We began with an antibody Fv set against a carrier domain-containing protein from Lactobacillales. Every structure and every effect on binding described here was computed, and none was measured.

The target sequence: MNIEKLLSGLVEEKVINDIIGNIEQFEYVPIKNLGVDSLALMELVLRIEEQAGIEIDFDEFEVDSVSTLNKISHFFNQSEELK

The starting Fv, numbered sequentially along each chain: VH: QVQLQQSGADLVRPGASVKLSCTASGFDITDTPLHWVKQRPEQGLEWIGRIIPENGDIKYAPKFQDKATLTADTSSNTAYLQLSSLTSEDTAVYYCGRNPFFESWGQGTTLTVSS VL: DIVMTQSQKLMSTSVGDRVSITCKASQIIGTGLAWYQQKPGQSPKPLIYLIDIRFTGVPDRFTGSGSGTDFTLTINNVQSDDLADYFCLQNRQSPQTFGAGTKLELK

Structure prediction before any mutation:
């Protein structure tokens, strides 16, 4: 998971740099508290699909499944561990 | 709405143990870390530790390593702070908080340890 | 441990004033700074996180600023409802630590 590519232009660069340098303190922070509004959230979902190589079903999609970086990372673990 | 409901005020004797509760509503406690803070008028706010109910990971501030025990029960959506070997120094208000920046706080539980 | 110092313990002000409350970290903490308001008998209320981002519902007369080790909460156009204690918090590293607080009262 490339945090900079996911968040570039959606979150301030200074915050992205601090996240990369201190993931433990940020991975459970709600992304809305990082500055991701409703429109930015839609772009983020598209970036997750592209980077993880998956399709997210918007009819069954729950916004809470991408509410933190920890939850977002589960999409990348699914692509590695899915059997 | 998101709420953290803490257990009521408690009066206990020195040397006893107590278990304070923090029940979440409006979110699942497996979604975020839950933190605990102690507040005394002269010493201010002190971070006790946090638990990550998703995986059971716990961190304590060194000062509280031998005093506090954090647990969580995901089926009741409740986190617990157990304090052991109580002394007058443990008289305080205890808060639980949601996520690392304390977006939500419980109402606080007043603990009084009287001799 | 990172020590958070609020050098002013008590500040007197008048309604309509602009007040600045400072917080100094003992080492660089990046963006991991938040501010809280607390009134007697109540739990703390979140104001600002990541130095300068307001929590939902916080009036825009509350602003945060700073970098490195020096941080400021500014209250523009002080209201009587703003008379409270104000604390900073660092979340850069464990243990998380709070400032001792600054009490804002009416002249």
């Amino acid at each position: 998971m490339n945090i900079e590519k996911l968040l570039s232009g959606l979150v301030e660069e200074k915050v992205i740099n601090d996240i990369i340098g201190n993931i433990e303190q940020f991975e459970y922070v709600p992304i809305k508290n990082l500055g991701v509004d409703s429109l930015a959230l839609m772009e983020l979902v598209l970036r997750i699909e592209e980077q993880a190589g998956i399709e997210i079903d918007f009819d069954e999609f729950e916004v809470d499944s991408v509410s933190t970086l920890n939850k977002i990372s589960h999409f990348f673990n699914q692509s590695e561990e899915l059997k | 709405q998101v709420q953290l409901q803490q257990s009521g005020a408690d009066l206990v004797r020195p040397g006893a143990s107590v278990k304070l509760s923090c029940t979440a509503s409006g979110f699942d406690i497996t979604d975020t870390p839950l933190h605990w803070v102690k507040q005394r008028p002269e010493q201010g706010l002190e971070w006790i530790g946090r638990i990550i109910p998703e995986n059971g990971d716990i961190k304590y501030a060194p000062k509280f390593q031998d005093k506090a025990t954090l647990t969580a029960d995901t089926s009741s959506n409740t986190a617990y702070l157990q304090l052991s070997s109580l002394t007058s120094e443990d008289t305080a208000v205890y808060y639980c908080g949601r996520n690392p920046f304390f977006e939500s706080w419980g109402q606080g539980t007043t603990l009084t340890v009287s001799s | 441990d990172i020590v958070m110092t609020q050098s002013q313990k008590l500040m007197s002000t008048s309604v309509g004033d602009r007040v600045s409350i400072t917080c100094k970290a003992s080492q660089i903490i990046g963006t991991g700074l938040a501010w809280y308001q607390q009134k007697p008998g109540q739990s703390p209320k979140p104001l600002i996180y990541l130095i300068d981002i307001r929590f939902t519902g916080v009036p825009d007369r509350f602003t945060g600023s700073g970098s490195g080790t020096d941080f400021t909460l500014t209250i523009n156009n002080v209201q009587s409802d703003d008379l409270a204690d104000y604390f900073c918090l660092q979340n850069r590293q464990s243990p998380q630590t709070f400032g001792a607080g600054t009490k804002l009262e009416l002249k």

The heavy chain sat over target Y28 and V29, meeting Y28 with P33, I52, E54 and P100, and V29 with P100 and F101. Around them, heavy-chain D31, K59 and E103 formed salt bridges with target K71, E24 and K32, respectively.

The light chain lay along a largely helical surface. Its T31 and R92 engaged target D18, its D52 paired with target K14, and its L50 rested against target V15, F26 and L34. From the framework, light-chain Y49 reached target N33. Each variant was compared with the best design so far, which we will call the reference.

## Light-chain G32S+Y49W

Bearing light-chain G32S+Y49W, the Fv was predicted to bind about as strongly as the starting design, which remained the reference. In CDR-L1, S32 only grazed target D18 and N22. W49 spread across target V29, N33 and L34 but gave up the tyrosine's hydrogen bond to the N33 backbone. Meanwhile, heavy-chain P100 lost target V29 and light-chain L50 lost target L34, so the larger ring may simply have redistributed contacts.

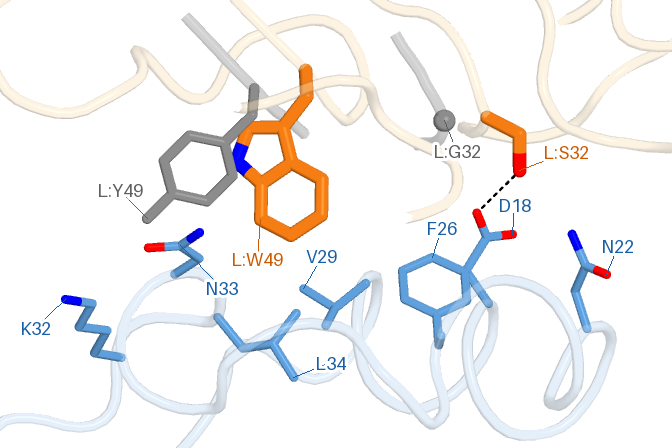
Light-chain G32S+Y49W near target D18, N22, V29, N33 and L34, with old side chains in gray, new ones in orange and target residues in blue. The close-ups each come from a single predicted structure, whose polar contacts are dashed; the text counts only contacts that most of the models share.

## Heavy-chain D31S

In the heavy-chain D31S variant, predicted recognition of the target was about equal to that of the reference, and we kept the aspartate. This CDR-H1 residue had formed a salt bridge with target K71 while sitting near the like charge of target D64. Serine merely brushed target Y28 and K71. Removing an attraction and a repulsion together plausibly left little net change.

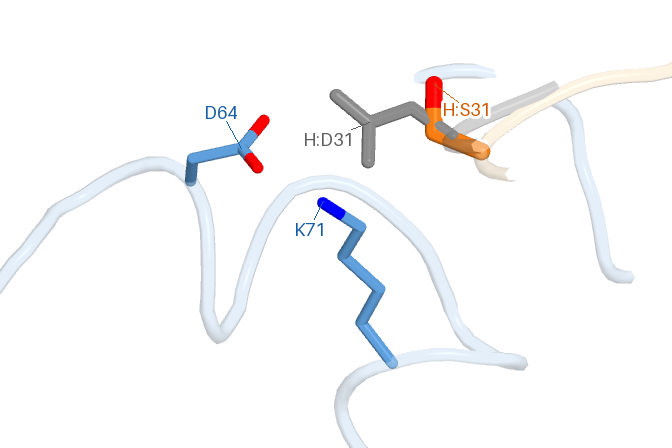
Heavy-chain D31S with target D64 and K71.

## Light-chain I53F

For modelled binding, light-chain I53F was beneficial, and it became the reference. The isoleucine in CDR-L2 had hardly reached target N33, whereas phenylalanine lay against target E12 and L34. Nearby, light-chain L50 let go of L34, and light-chain D52 came close to the like charge of E12. The broad ring probably covered enough new surface to outweigh those costs.

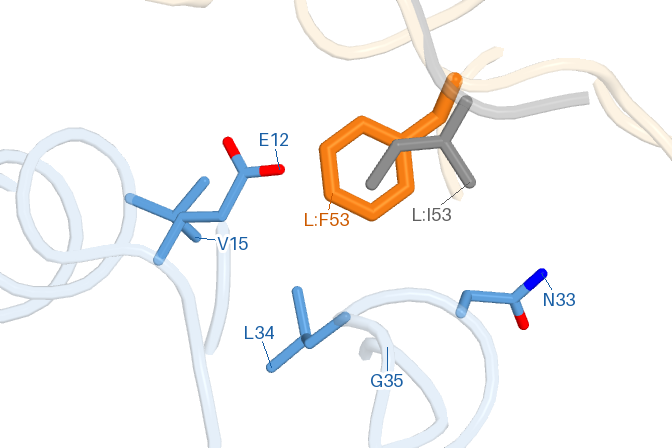
Light-chain I53F among target E12, V15, N33, L34 and G35.

## Light-chain L50P

With light-chain L50P, the reference was expected to remain the better binder, so leucine stayed. In CDR-L2 it had reached the hydrophobic pair of target V15 and F26, while proline met only target N33. Neighbouring light-chain Y49 also lost its hydrogen bond to the N33 backbone, bonding through its own backbone instead. Proline seemed too short to cover the hydrophobic patch.

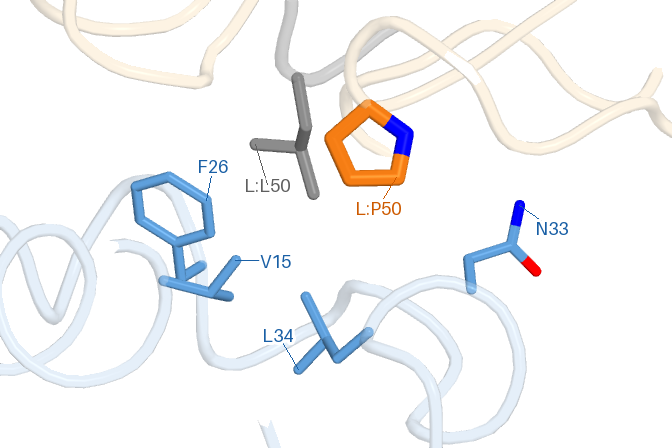
Light-chain L50P with target V15, F26, N33 and L34.

## Heavy-chain P33M + light-chain T31Y

Next came heavy-chain P33M + light-chain T31Y. The predicted outcome was a large loss of affinity, and both were dropped. Heavy-chain P33 had rested on target Y28, while light-chain T31 had touched target K14 and hydrogen-bonded to D18. The variant could not be placed reliably on the target. Either larger side chain might have crowded the interface, but we could not separate their effects.

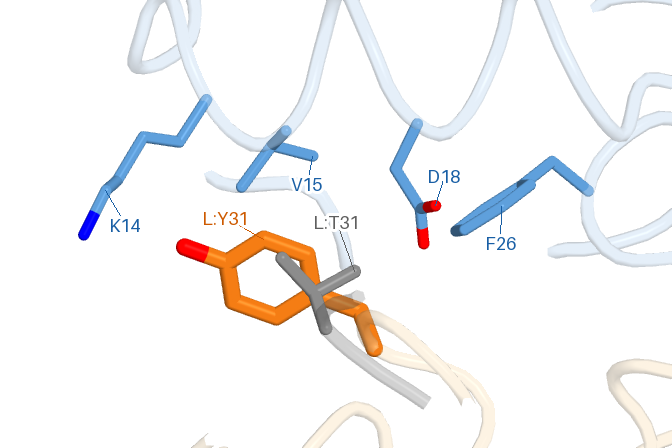
Light-chain T31Y with target K14, V15, D18 and F26.

## Light-chain L50V

Carrying light-chain L50V, the Fv was predicted to bind less strongly than the reference, and leucine stayed again. Valine preserved the contact with target V15 but fell short of F26, and light-chain F53 slipped off target E12. Since proline had also lost F26, the position appeared to need leucine's reach as well as its hydrophobicity.

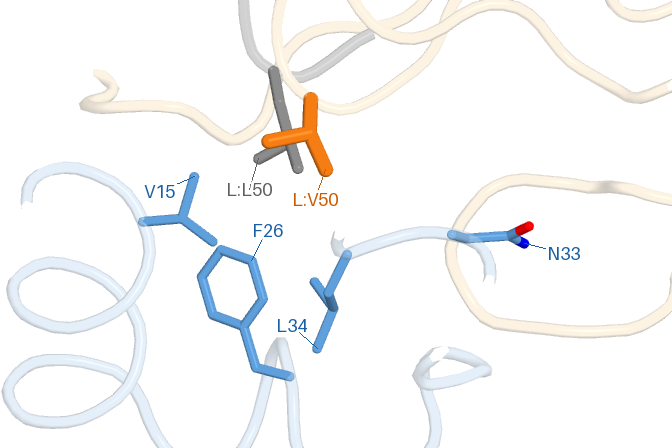
Light-chain L50V with target V15, F26, N33 and L34.

## Light-chain N91T

In the light-chain N91T variant, computed recognition improved, giving a new reference that also carried I53F. The asparagine in CDR-L3 had only skimmed target Q25, but threonine hydrogen-bonded to it through its own backbone.

CDR-H3 changed too. Heavy-chain N99 gained a hydrogen bond to the target Y28 backbone and a contact with V29, while heavy-chain P100 moved from target V29 and P30 to Q25. The compact threonine may therefore have helped indirectly, by letting both loops settle.

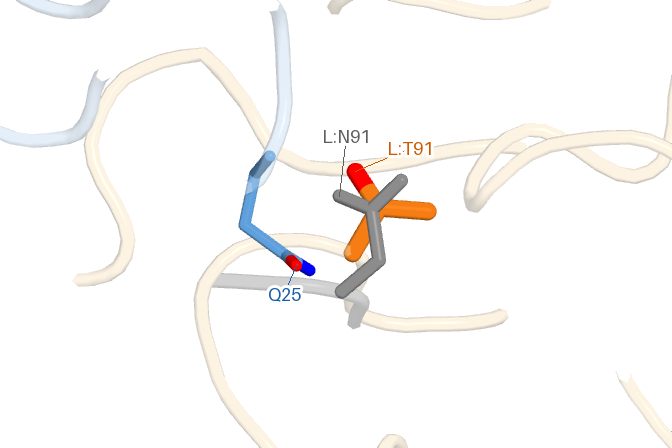
Light-chain N91T beside target Q25.

## Heavy-chain F101L

For predicted binding, heavy-chain F101L was harmful, and it was set aside. In the reference, this CDR-H3 phenylalanine lay against target F26 and V29. Leucine kept V29 but exchanged F26 for N33, and heavy-chain N99 and P100 lost their recently gained contacts. A salt bridge between heavy-chain E103 and target K32 did not compensate. The ring may have helped position the whole loop.

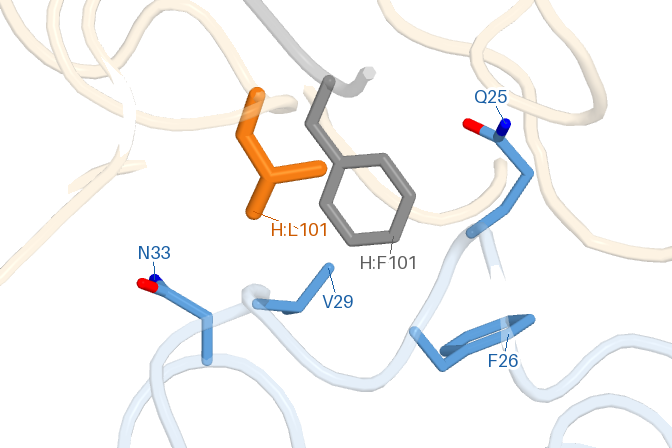
Heavy-chain F101L with target Q25, F26, V29 and N33.

## Light-chain T31W+F53R

With light-chain T31W+F53R, the reference was expected to remain the better binder by a wide margin, so neither was kept. W31 touched target K14, V15 and D18 and retained its backbone hydrogen bond to D18, but the threonine's side-chain bond was gone. R53 traded the ring's contact with target E12 and V15 for a salt bridge to E12 and hydrogen bonds to the N33 and L34 backbone.

Heavy-chain N99 and P100 also lost contacts. The new polar interactions did not rescue the pair, though we could not assign the loss to either substitution.

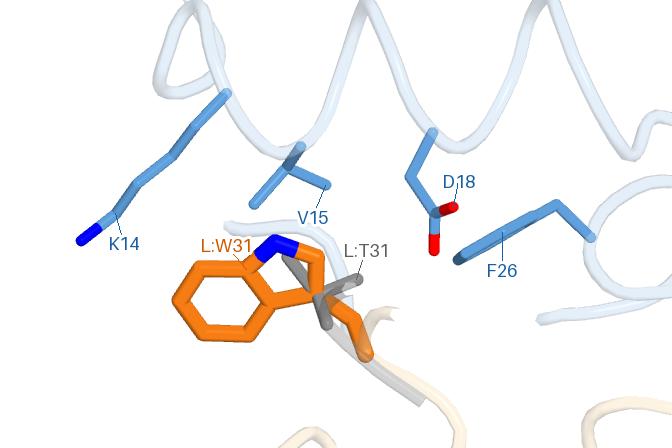
Light-chain T31W with target K14, V15, D18 and F26.

## Heavy-chain N99P + light-chain T91D

For heavy-chain N99P + light-chain T91D, the prediction was a loss of affinity, and the reference stood. Proline, which cannot donate a hydrogen bond, made no lasting target contact where N99 had held the target Y28 backbone and touched V29. Light-chain D91 only grazed target Q25, without the threonine's backbone bond. Either loss could have contributed.

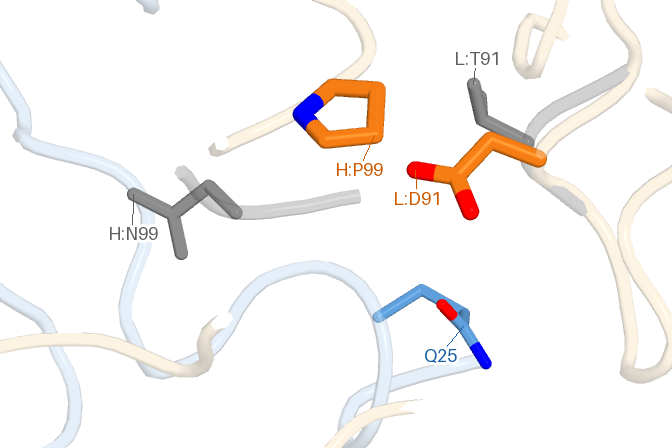
Heavy-chain N99P + light-chain T91D near target Q25, with the old binder laid onto the new pose.

## Light-chain T31E

Bearing light-chain T31E, the Fv was predicted to bind far less strongly, so threonine stayed. Glutamate gained a salt bridge with target K14 and kept the backbone bond to D18, but lost the side-chain bond to that aspartate. Heavy-chain N99 also released the target Y28 backbone, and light-chain L50 left target V15.

A carboxylate is a poor replacement for a hydroxyl beside an acid. Together with the tyrosine and tryptophan variants, this suggested that the site favored a small hydrogen-bond donor.

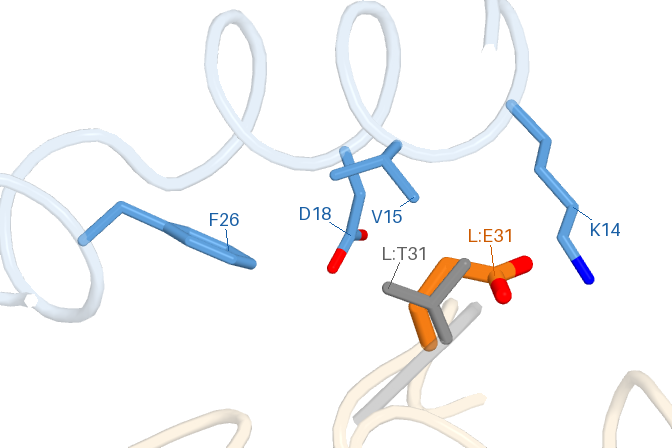
Light-chain T31E with target K14, V15, D18 and F26.

## Heavy-chain F101I

In the heavy-chain F101I variant, modelled recognition was much poorer than in the reference, and we discarded it. Like leucine, isoleucine met target V29 and N33 but missed F26, and heavy-chain N99 lost its hold on target Y28 and V29. Branching near the backbone may have strained the loop, but the contacts did not explain the larger penalty.

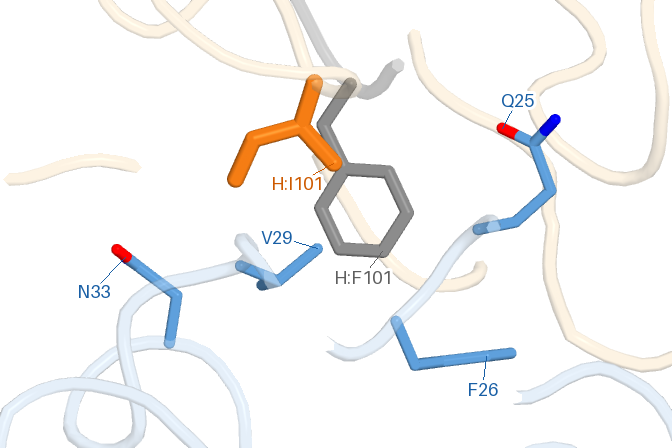
Heavy-chain F101I with target Q25, F26, V29 and N33.

## Heavy-chain F101Y

For computed binding, heavy-chain F101Y was detrimental, and phenylalanine stayed. Tyrosine kept target V29 and added a hydrogen bond to N33, yet it too lost F26 and the neighbouring contacts of heavy-chain N99. An aromatic ring alone was therefore not enough. All three replacements turned toward target N33, suggesting that phenylalanine's particular shape held the loop in a better position.

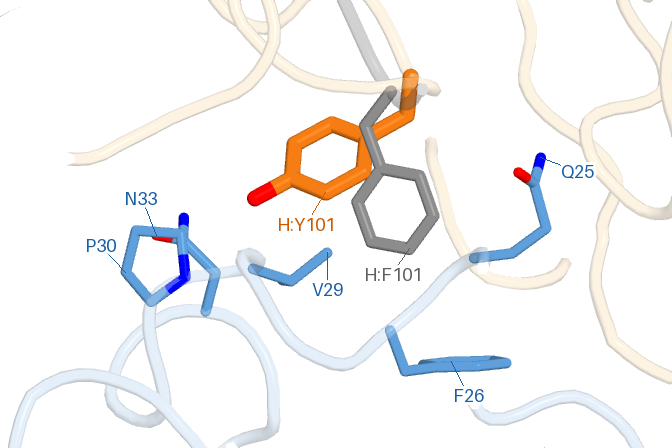
Heavy-chain F101Y with target Q25, F26, V29, P30 and N33.

## Light-chain T91I+Q93P

With light-chain T91I+Q93P, the reference was expected to remain much the better binder, and neither substitution went forward. T91 had hydrogen-bonded to target Q25 through its backbone, while Q93 had only brushed that residue. The variant had no dependable binding position, so its contacts could not be read. Added bulk at 91 or a backbone constrained by proline at 93 might have distorted CDR-L3.

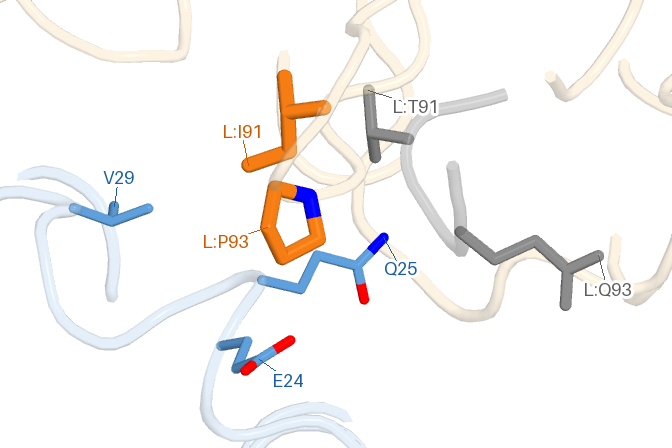
Light-chain T91I+Q93P near target E24, Q25 and V29.

## Light-chain G32Y

Light-chain G32Y brought a large predicted loss of affinity and was dropped. Glycine had made only glancing contact with target D18, yet with tyrosine the Fv found no reliable placement. Serine had been tolerated here alongside Y49W, so the likely problem was room for a large ring. A residue with little contact could still occupy a tight space.

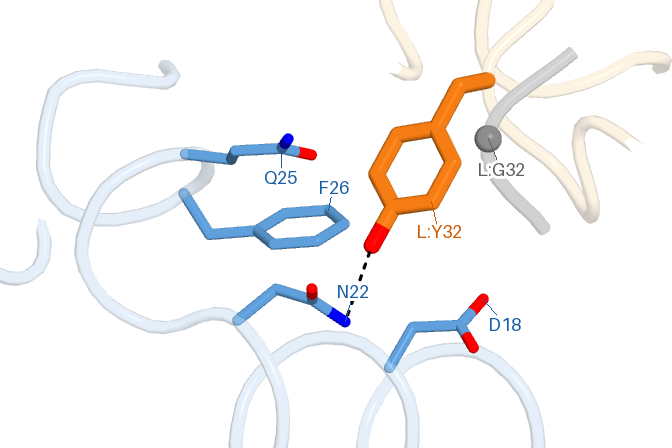
Light-chain G32Y with target D18, N22, Q25 and F26.

## Heavy-chain P100T + light-chain G30M

Bearing heavy-chain P100T + light-chain G30M, the Fv was predicted to bind more strongly than the reference, and both were kept. Heavy-chain T100 preserved the proline's contact with target Q25 and added a hydrogen bond to its backbone. In CDR-L1, M30 lay along target N17 and D18, where glycine had scarcely reached D18.

Heavy-chain N99 lost target V29, and heavy-chain D57 approached the like charge of target E24. The added bond and surface plausibly outweighed these costs, but neither substitution was tested alone.

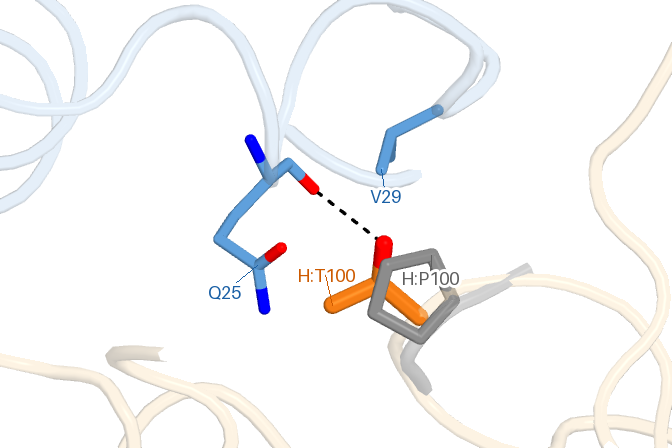
Heavy-chain P100T with target Q25 and V29.

## The resulting design

The best design combined heavy-chain P100T with light-chain G30M+I53F+N91T. It was predicted to bind far better than the starting Fv, with a confidently modelled interface.

Its sequence: VH: QVQLQQSGADLVRPGASVKLSCTASGFDITDTPLHWVKQRPEQGLEWIGRIIPENGDIKYAPKFQDKATLTADTSSNTAYLQLSSLTSEDTAVYYCGRNTFFESWGQGTTLTVSS VL: DIVMTQSQKLMSTSVGDRVSITCKASQIIMTGLAWYQQKPGQSPKPLIYLIDFRFTGVPDRFTGSGSGTDFTLTINNVQSDDLADYFCLQTRQSPQTFGAGTKLELK

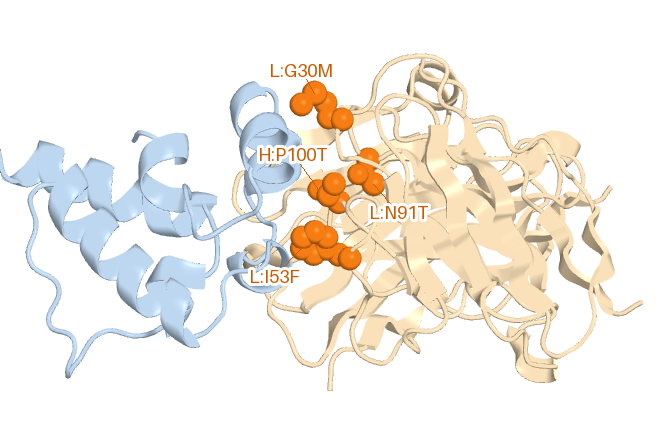
The whole final complex, with the target in pale blue, the binder in pale orange and side chains that differ from the start as orange spheres.

So what did this target want? The predictions favored hydrophobic side chains of particular shapes around target V15, F26, V29 and L34: leucine at light-chain 50, and phenylalanine at light-chain 53 and heavy-chain 101. Target Y28 stayed covered by heavy-chain P33, I52 and E54.

They also favored compact polar residues, with light-chain T31 at target D18, light-chain T91 at Q25, and heavy-chain N99 and T100 at the target's Y28 and Q25 backbone. Support for N99, T100 and the long methionine at light-chain 30 came from paired substitutions. Salt bridges to target K14, D18, E24 and K71 remained, although the one to K71 appeared dispensable.

The predictions argued against shortening light-chain 50, putting a large ring at light-chain 32, placing an acid or probably a bulky residue at light-chain 31, and replacing heavy-chain F101 even with its close relatives. They did not favor a new salt bridge or hydrogen bond when it came at the cost of the surrounding fit.